# Mutations in a nanobody designed against a heavy-metal-associated domain-containing protein

The target was a heavy-metal-associated domain-containing protein from Chloroflexota, or possibly one domain of it: MTQQLQWTTLWVDSTDRRNWPQRLRDAFNLPGVEQIVPNPKNGQVRVRYNPSLVTTFQLNAHLRAAGL

The starting nanobody (VHH), numbered sequentially rather than by an antibody scheme, was: QLQLQESGPGLVKPSETLSLTCTVSGGSVSDDDYIWSWIRQPPGKGLEWIGHILQGDFTNYNPSLENRVTISVDTSKNQFSLKLSSVTAADTAVYYCARTDIDSDDPQYYDYRGQGTLVTVSS

Predicted complex (target, then binder):
């Protein structure tokens, strides 16, 4: 069975970005997340993930729960 | 003009650590606008992403390798490095270092890539 990894783009909503790389690592420490690519210039976060294991809704919920 | 050059031993014994260095010239490894990647191509196979480092210390690794891989930056030498522990014959490949603009639509689109260096794992 072929896994098909996908990219999705999320946006940090919070102005409080203290230690945000570690907060992102913690927020997305879940099955199905392969890569986290933060862009500090604009608050873009690209995530490579397995949609069979995690949904974009779940990724966004985890981002918000981290205060981002 | 940016140039990337891989260096390191071409022959590594099984169970040892493969260690490669990428020297960056014409740019800075400390530039937060870029992602610095290691990729490899085993003989007769396609390219395999190993991992990358951005912002000096934020890493992502291929899950199939992640317990054996370390990527790091040496800003004083303008270099970034790959260490792959516990190698076997399956790790024989041409290894490349590469760069991606962080604003690229595809984080694995490499705008510059080194010439590659063959590493053979053999007794």
């Amino acid at each position: 069975m072929t896994q098909q990894l996908q990219w999705t783009t999320l946006w940090v909503d919070s102005t409080d970005r203290r230690n945000w790389p570690q907060r992102l690592r913690d927020a997305f420490n879940l099955p199905g997340v392969e890569q986290i690519v933060p862009n500090p210039k604009n608050g873009q976060v690209r995530v490579r993930y397995n949609p069979s294991l995690v949904t974009t809704f779940q990724l966004n919920a985890h981002l918000r729960a981290a205060g981002l | 003009q940016l140039q990337l050059q891989e260096s390191g031993p071409g022959l590594v014994k099984p169970s040892e650590t493969l260690s490669l260095t990428c020297t960056v010239s014409g740019g800075s490894v400390s530039d937060d606008d870029y992602i610095w990647s290691w990729i490899r191509q085993p003989p007769g196979k396609g390219l395999e992403w190993i991992g990358h480092i951005l912002q000096g210390d934020f890493t992502n690794y291929n899950p199939s390798l992640e317990n054996r891989v370390t990527i790091s930056v040496d800003t004083s030498k303008n270099q970034f490095s790959l260490k792959l522990s516990s190698v076997t014959a399956a790790d024989t490949a041409v290894y490349y270092c590469a760069r991606t603009d962080i604003d690229s639509d595809d984080p694995q689109y490499y705008d510059y890539r080194g010439q590659g260096t063959l590493v053979t794992v053999s007794s």

All structures were computed, and the effect of each mutation was inferred from the predicted complex rather than measured.

## Round 1: H52Y+F58Y

The CDR2 pair H52Y+F58Y was predicted to be damaging. His52 had only grazed target Gln35 and Val37, whereas Tyr52 lay against Ile36 and Val37 and hydrogen-bonded to the Ile36 backbone. Tyr58 kept the phenylalanine's contacts with target Pro21, Arg25 and Pro38 but lost Ile36, and binder Gln55 lost its bond to the Pro38 backbone. Despite gains elsewhere, the larger rings may have fitted poorly, although neither was tested alone.

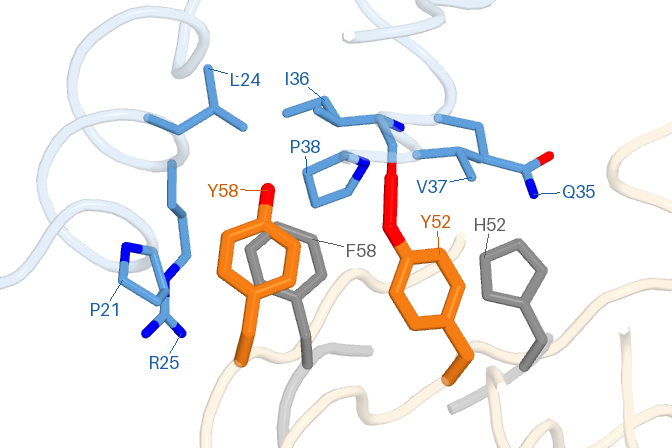
H52Y+F58Y, with old side chains in gray, new ones in orange and target residues, including Pro21, Arg25, Ile36 and Val37, in blue. Each close-up shows one of several predicted models, with close polar atoms joined by dashes; some don't hold up in repeat predictions, and the text doesn't count them.

## Round 2: D105R

In CDR3, D105R was predicted to be tolerated, with no clear change, and was not retained. Asp105 had brushed target Arg46, while Arg105 bonded to it through its own backbone. The indifference to charge reversal suggested that this side chain contributed little.

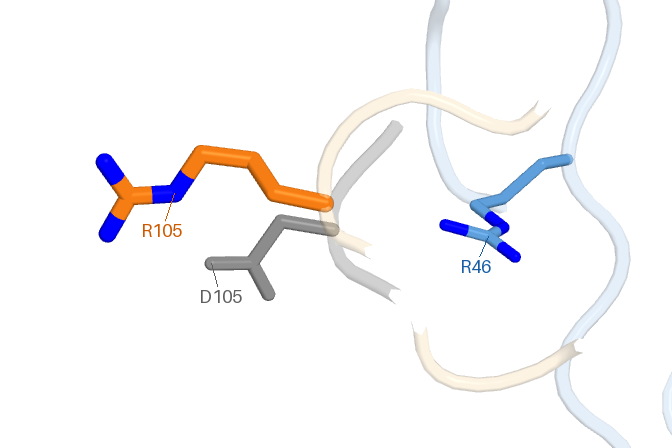
D105R beside target Arg46.

## Round 3: Q55F+N60S

Q55F+N60S, in CDR2, was predicted to be advantageous and became the parent sequence. Phe55 traded the glutamine's hydrogen bond to the target Pro38 backbone for packing against that residue, while still touching Pro40; proline rings are good partners for aromatic side chains. Ser60 kept the asparagine's bond to the target Ile36 backbone but no longer touched Gln35. Binder His52 now bonded to both, perhaps because serine left it room, while binder Thr59 lost its backbone bond to target Arg25.

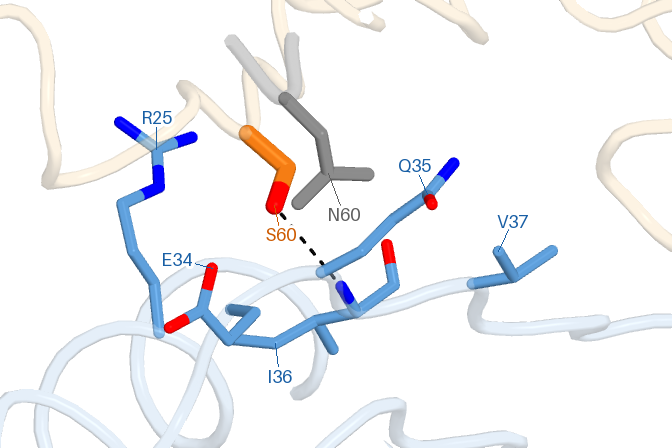
N60S with target Arg25 and Glu34 to Val37.

## Round 4: I102L+P107E

Combining I102L+P107E in CDR3 was predicted to be severely damaging. In the parent sequence, Ile102 rested on target Asn39 and bonded through its backbone to Arg46, while Pro107 lay against target Trp7, Val37 and Arg46. The variant could not be placed reliably, so its contacts were unknown. A charge on the partly nonpolar patch beneath Pro107 was one possible cause.

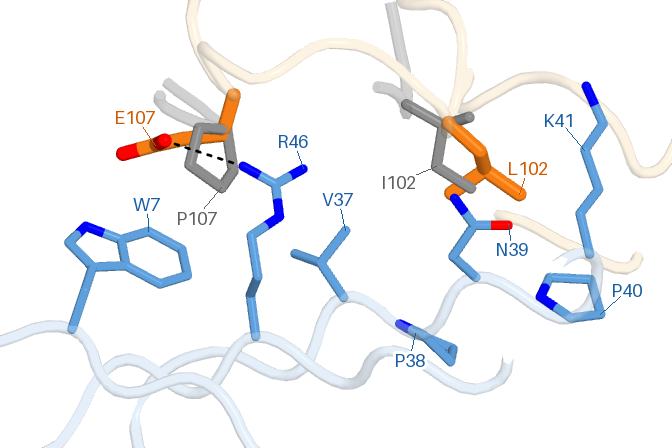
I102L+P107E with target residues including Trp7, Val37, Asn39 and Arg46.

## Round 5: Q108N

Shortening a CDR3 side chain with Q108N was predicted to be advantageous, and the mutation was carried forward. Both amides hydrogen-bonded to target Gln35, and binder Asp57 lost a backbone bond to target Arg25. These contacts did not explain the gain.

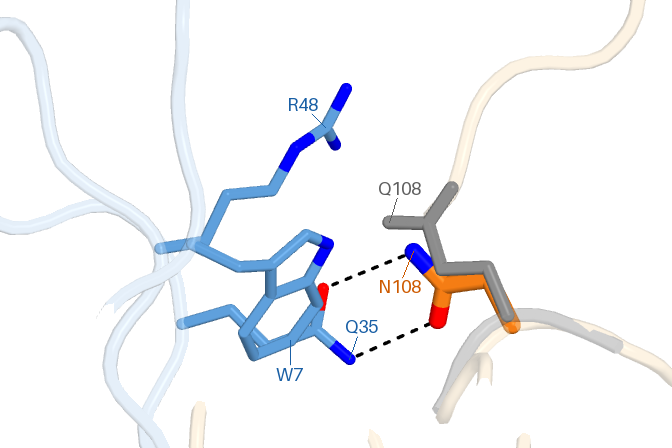
Q108N with target Trp7, Gln35 and Arg48.

## Round 6: N108V

At the same position, N108V was predicted to be strongly damaging. The hydrogen bond to target Gln35 disappeared, and valine made only glancing contact with that residue and Trp7. This part of the target therefore appeared to favor a polar partner over a small hydrophobic one.

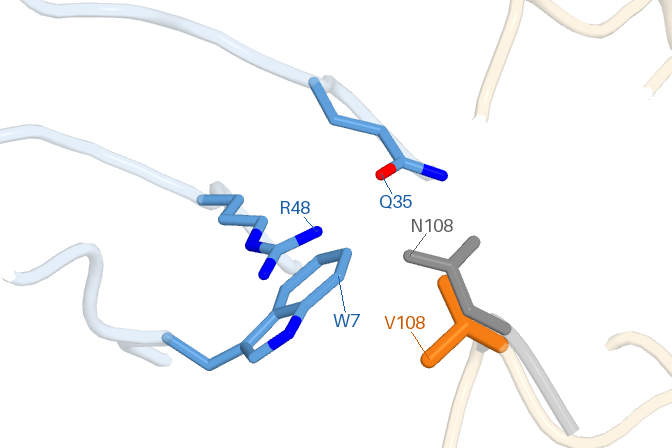
N108V with target Trp7, Gln35 and Arg48.

## Round 7: S60L+P107W

S60L+P107W, spanning CDR2 and CDR3, was predicted to be highly damaging. No dependable model of the complex emerged. Bulky replacements may have crowded the sites where Ser60 had bonded to the target Ile36 backbone and Pro107 had met target Trp7, Val37 and Arg46, but their effects could not be separated.

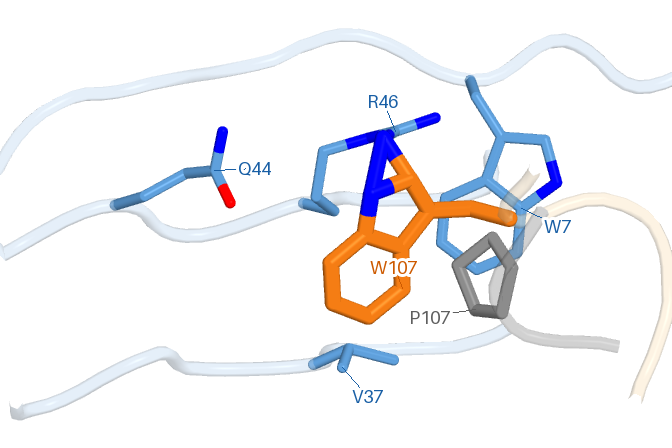
P107W with target Trp7, Val37, Gln44 and Arg46.

## Round 8: D57E+F58E

The adjacent CDR2 mutations D57E+F58E were predicted to be severely damaging. Phe58 had bridged target helix residues Pro21, Leu24 and Arg25 and strand residues Ile36 and Pro38. Glu58 retained packing only with Pro21 and formed a salt bridge to Arg25, while Glu57 lost the aspartate's faint contact with that arginine. The salt bridge probably could not compensate for uncovering a largely hydrophobic patch.

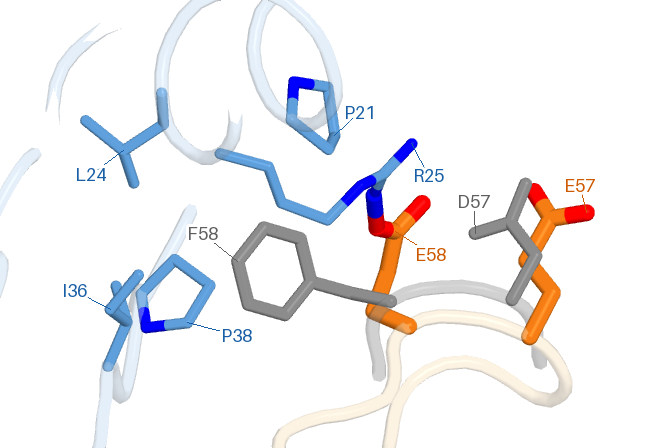
D57E+F58E with target Pro21, Leu24, Arg25, Ile36 and Pro38.

## Round 9: P107I

P107I was predicted to be damaging. Isoleucine touched target Trp7, Val37 and Arg46 just as proline had, so the contacts offered no explanation. Proline's compact ring, or its restraint of the CDR3 backbone, may have mattered beyond hydrophobicity.

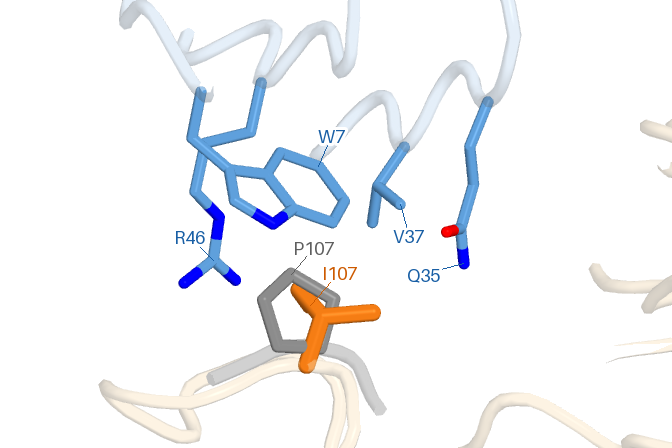
P107I with target Trp7, Gln35, Val37 and Arg46.

## Round 10: I102Q

The polar CDR3 mutation I102Q was predicted to be damaging. Gln102 preserved the packing against target Asn39 and the backbone bond to Arg46, and added a hydrogen bond to the Pro38 backbone. That bond may not have repaid the cost of removing water from a flexible amide.

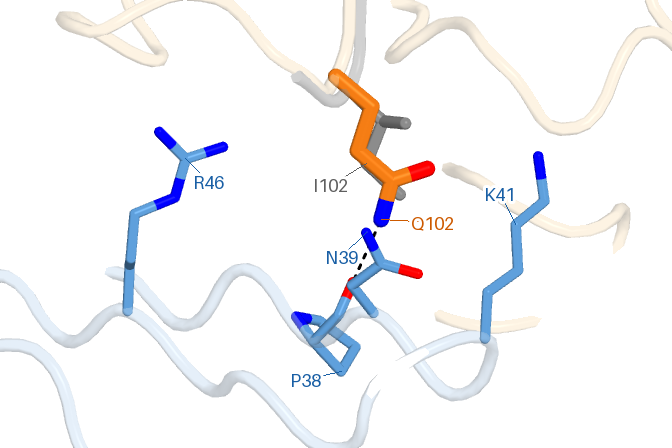
I102Q with target Pro38, Asn39, Lys41 and Arg46.

## Round 11: S60N

Restoring the original CDR2 residue with S60N was predicted to be damaging. Asn60 kept the bond to the target Ile36 backbone and added packing against Gln35 and Ile36, and binder Thr59 regained its bond to target Arg25. However, binder His52 lost its hold on target Gln35 and Ile36. This mirrored round 3 and suggested that serine helped by letting its neighbor reach the target strand.

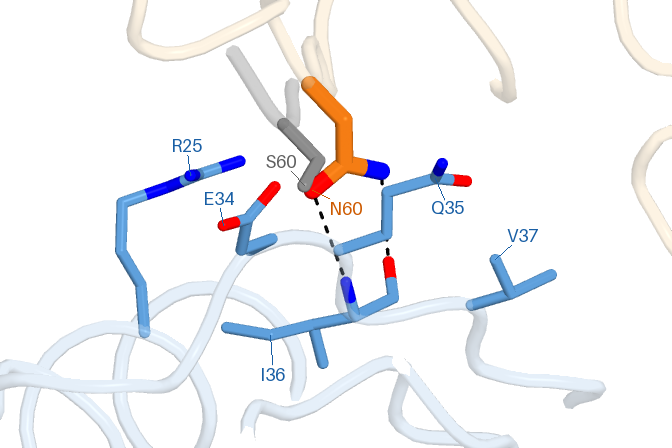
S60N with target Arg25 and Glu34 to Val37.

## Round 12: I102T+P107D

In CDR3, I102T+P107D was predicted to be strongly damaging. The nanobody's placement became too uncertain for contacts to be assigned. Polar residues had replaced the nonpolar ones lying against target Asn39, Trp7 and Val37, and, as in round 4, an acid at binder position 107 was a plausible but unisolated cause.

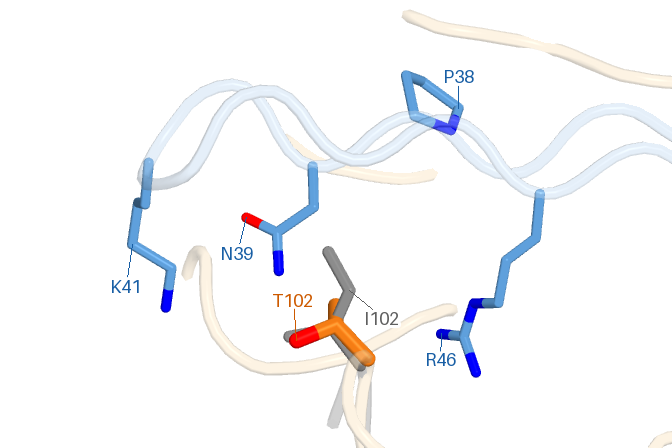
I102T, with the variant laid onto the parent's pose, beside target Pro38, Asn39, Lys41 and Arg46.

## Round 13: G56V+Y109A

G56V+Y109A, in CDR2 and CDR3 respectively, was predicted to be advantageous and entered the parent sequence. Neither position touched the target consistently before or after, leaving the gain unexplained by contacts. An indirect effect on loop shape was possible, from either mutation or both.

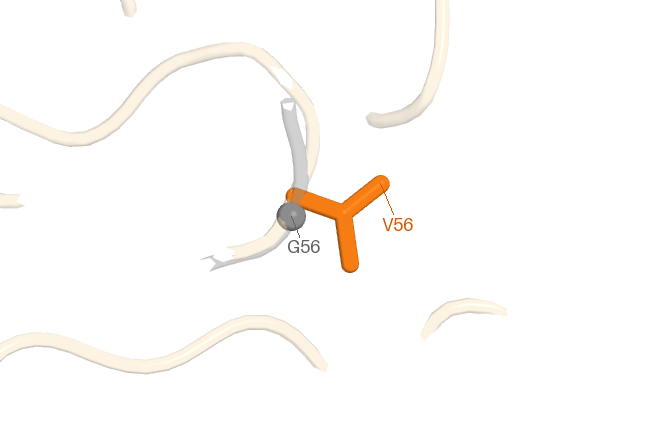
G56V, with no target residue near enough to be drawn.

## Round 14: D33N+I102P

Together, D33N+I102P were predicted to be severely damaging. In CDR1, the salt bridge from Asp33 to target Lys41 gave way to simple packing. In CDR3, Pro102 kept the isoleucine's contacts and added a backbone bond to target Asn39 and packing against Pro40. The nanobody shifted, however, separating its Ile35 from target Val37 and its His52 from target Gln35. The lost charge pair, a reshaped loop or both could have outweighed the new contacts.

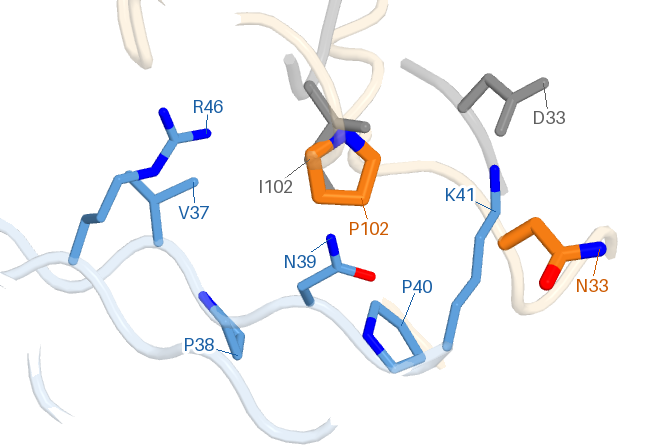
D33N+I102P with target Val37 to Lys41 and Arg46.

## Round 15: F55Q+S60N

The double CDR2 reversion F55Q+S60N was predicted to be damaging. Phe55 had by now covered target Trp20, Pro38, Asn39 and Pro40, whereas glutamine only touched Pro40 and bonded to the Pro38 backbone. Asn60 again met target Gln35 as binder His52 lost it. Because S60N had been damaging alone, the separate value of Phe55 remained uncertain.

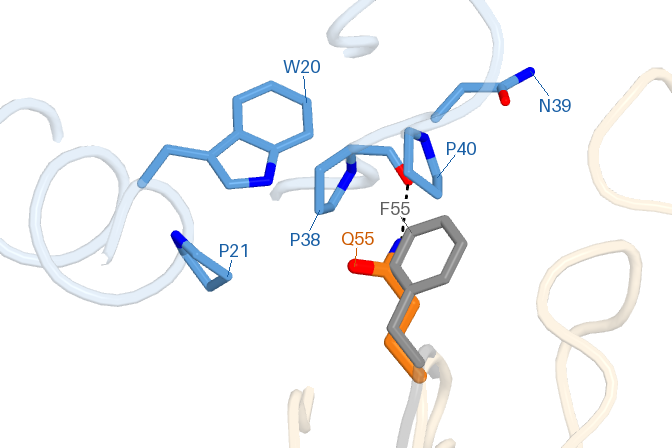
F55Q with target Trp20, Pro21 and Pro38 to Pro40.

## Round 16: D57L+F58M

D57L+F58M, in CDR2, was predicted to be highly damaging. Leu57 formed a backbone bond to target Arg25, which the aspartate had only skimmed. Met58 still reached target Pro21, Leu24, Ile36 and Pro38 but lost the phenylalanine's contacts with Trp20 and Arg25. A flexible chain was probably a poor substitute for a broad ring, although removing Asp57 may also have contributed.

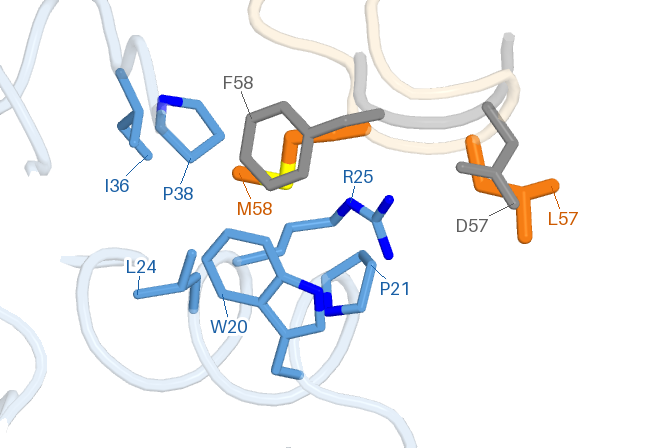
D57L+F58M with target Trp20, Pro21, Leu24, Arg25, Ile36 and Pro38.

## The combined design: Q55F+G56V+N60S+Q108N+Y109A

The best design carried the mutations of rounds 3, 5 and 13. Its interface was modelled with confidence, and the combination was predicted to be strongly advantageous over the starting nanobody.

Its sequence was: QLQLQESGPGLVKPSETLSLTCTVSGGSVSDDDYIWSWIRQPPGKGLEWIGHILFVDFTSYNPSLENRVTISVDTSKNQFSLKLSSVTAADTAVYYCARTDIDSDDPNAYDYRGQGTLVTVSS

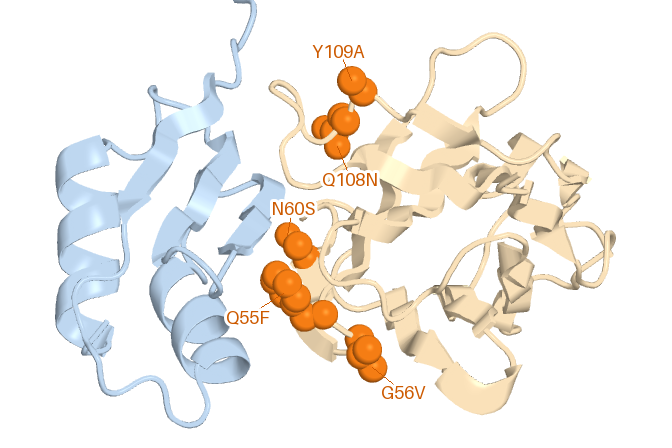
The final complex, with the target in pale blue, the binder in pale orange and side chains that differ from the start as orange spheres.

In CDR2, the predictions favored phenylalanine at position 58, between the target's helix and strand, although it was never mutated alone. Phenylalanine at 55 appeared to suit target Pro38 and Pro40, with less certainty. Position 60 was better as a small serine, which accompanied hydrogen bonding from binder His52 to target Gln35 and Ile36.

In CDR3, they favored nonpolar Ile102 against target Asn39, compact Pro107 against target Trp7, Val37 and Arg46, and the short amide of Asn108 bonded to target Gln35. The best design also retained the salt bridge from binder Asp33 to target Lys41, while binder Val56 and Ala109 were supported only as a pair.

The predictions argued against enlarging binder position 60, replacing Ile102 or Pro107, or making position 108 nonpolar, and probably against giving up the ring at 58. Extra hydrogen bonds or salt bridges did not improve predicted binding when they came at the expense of these features.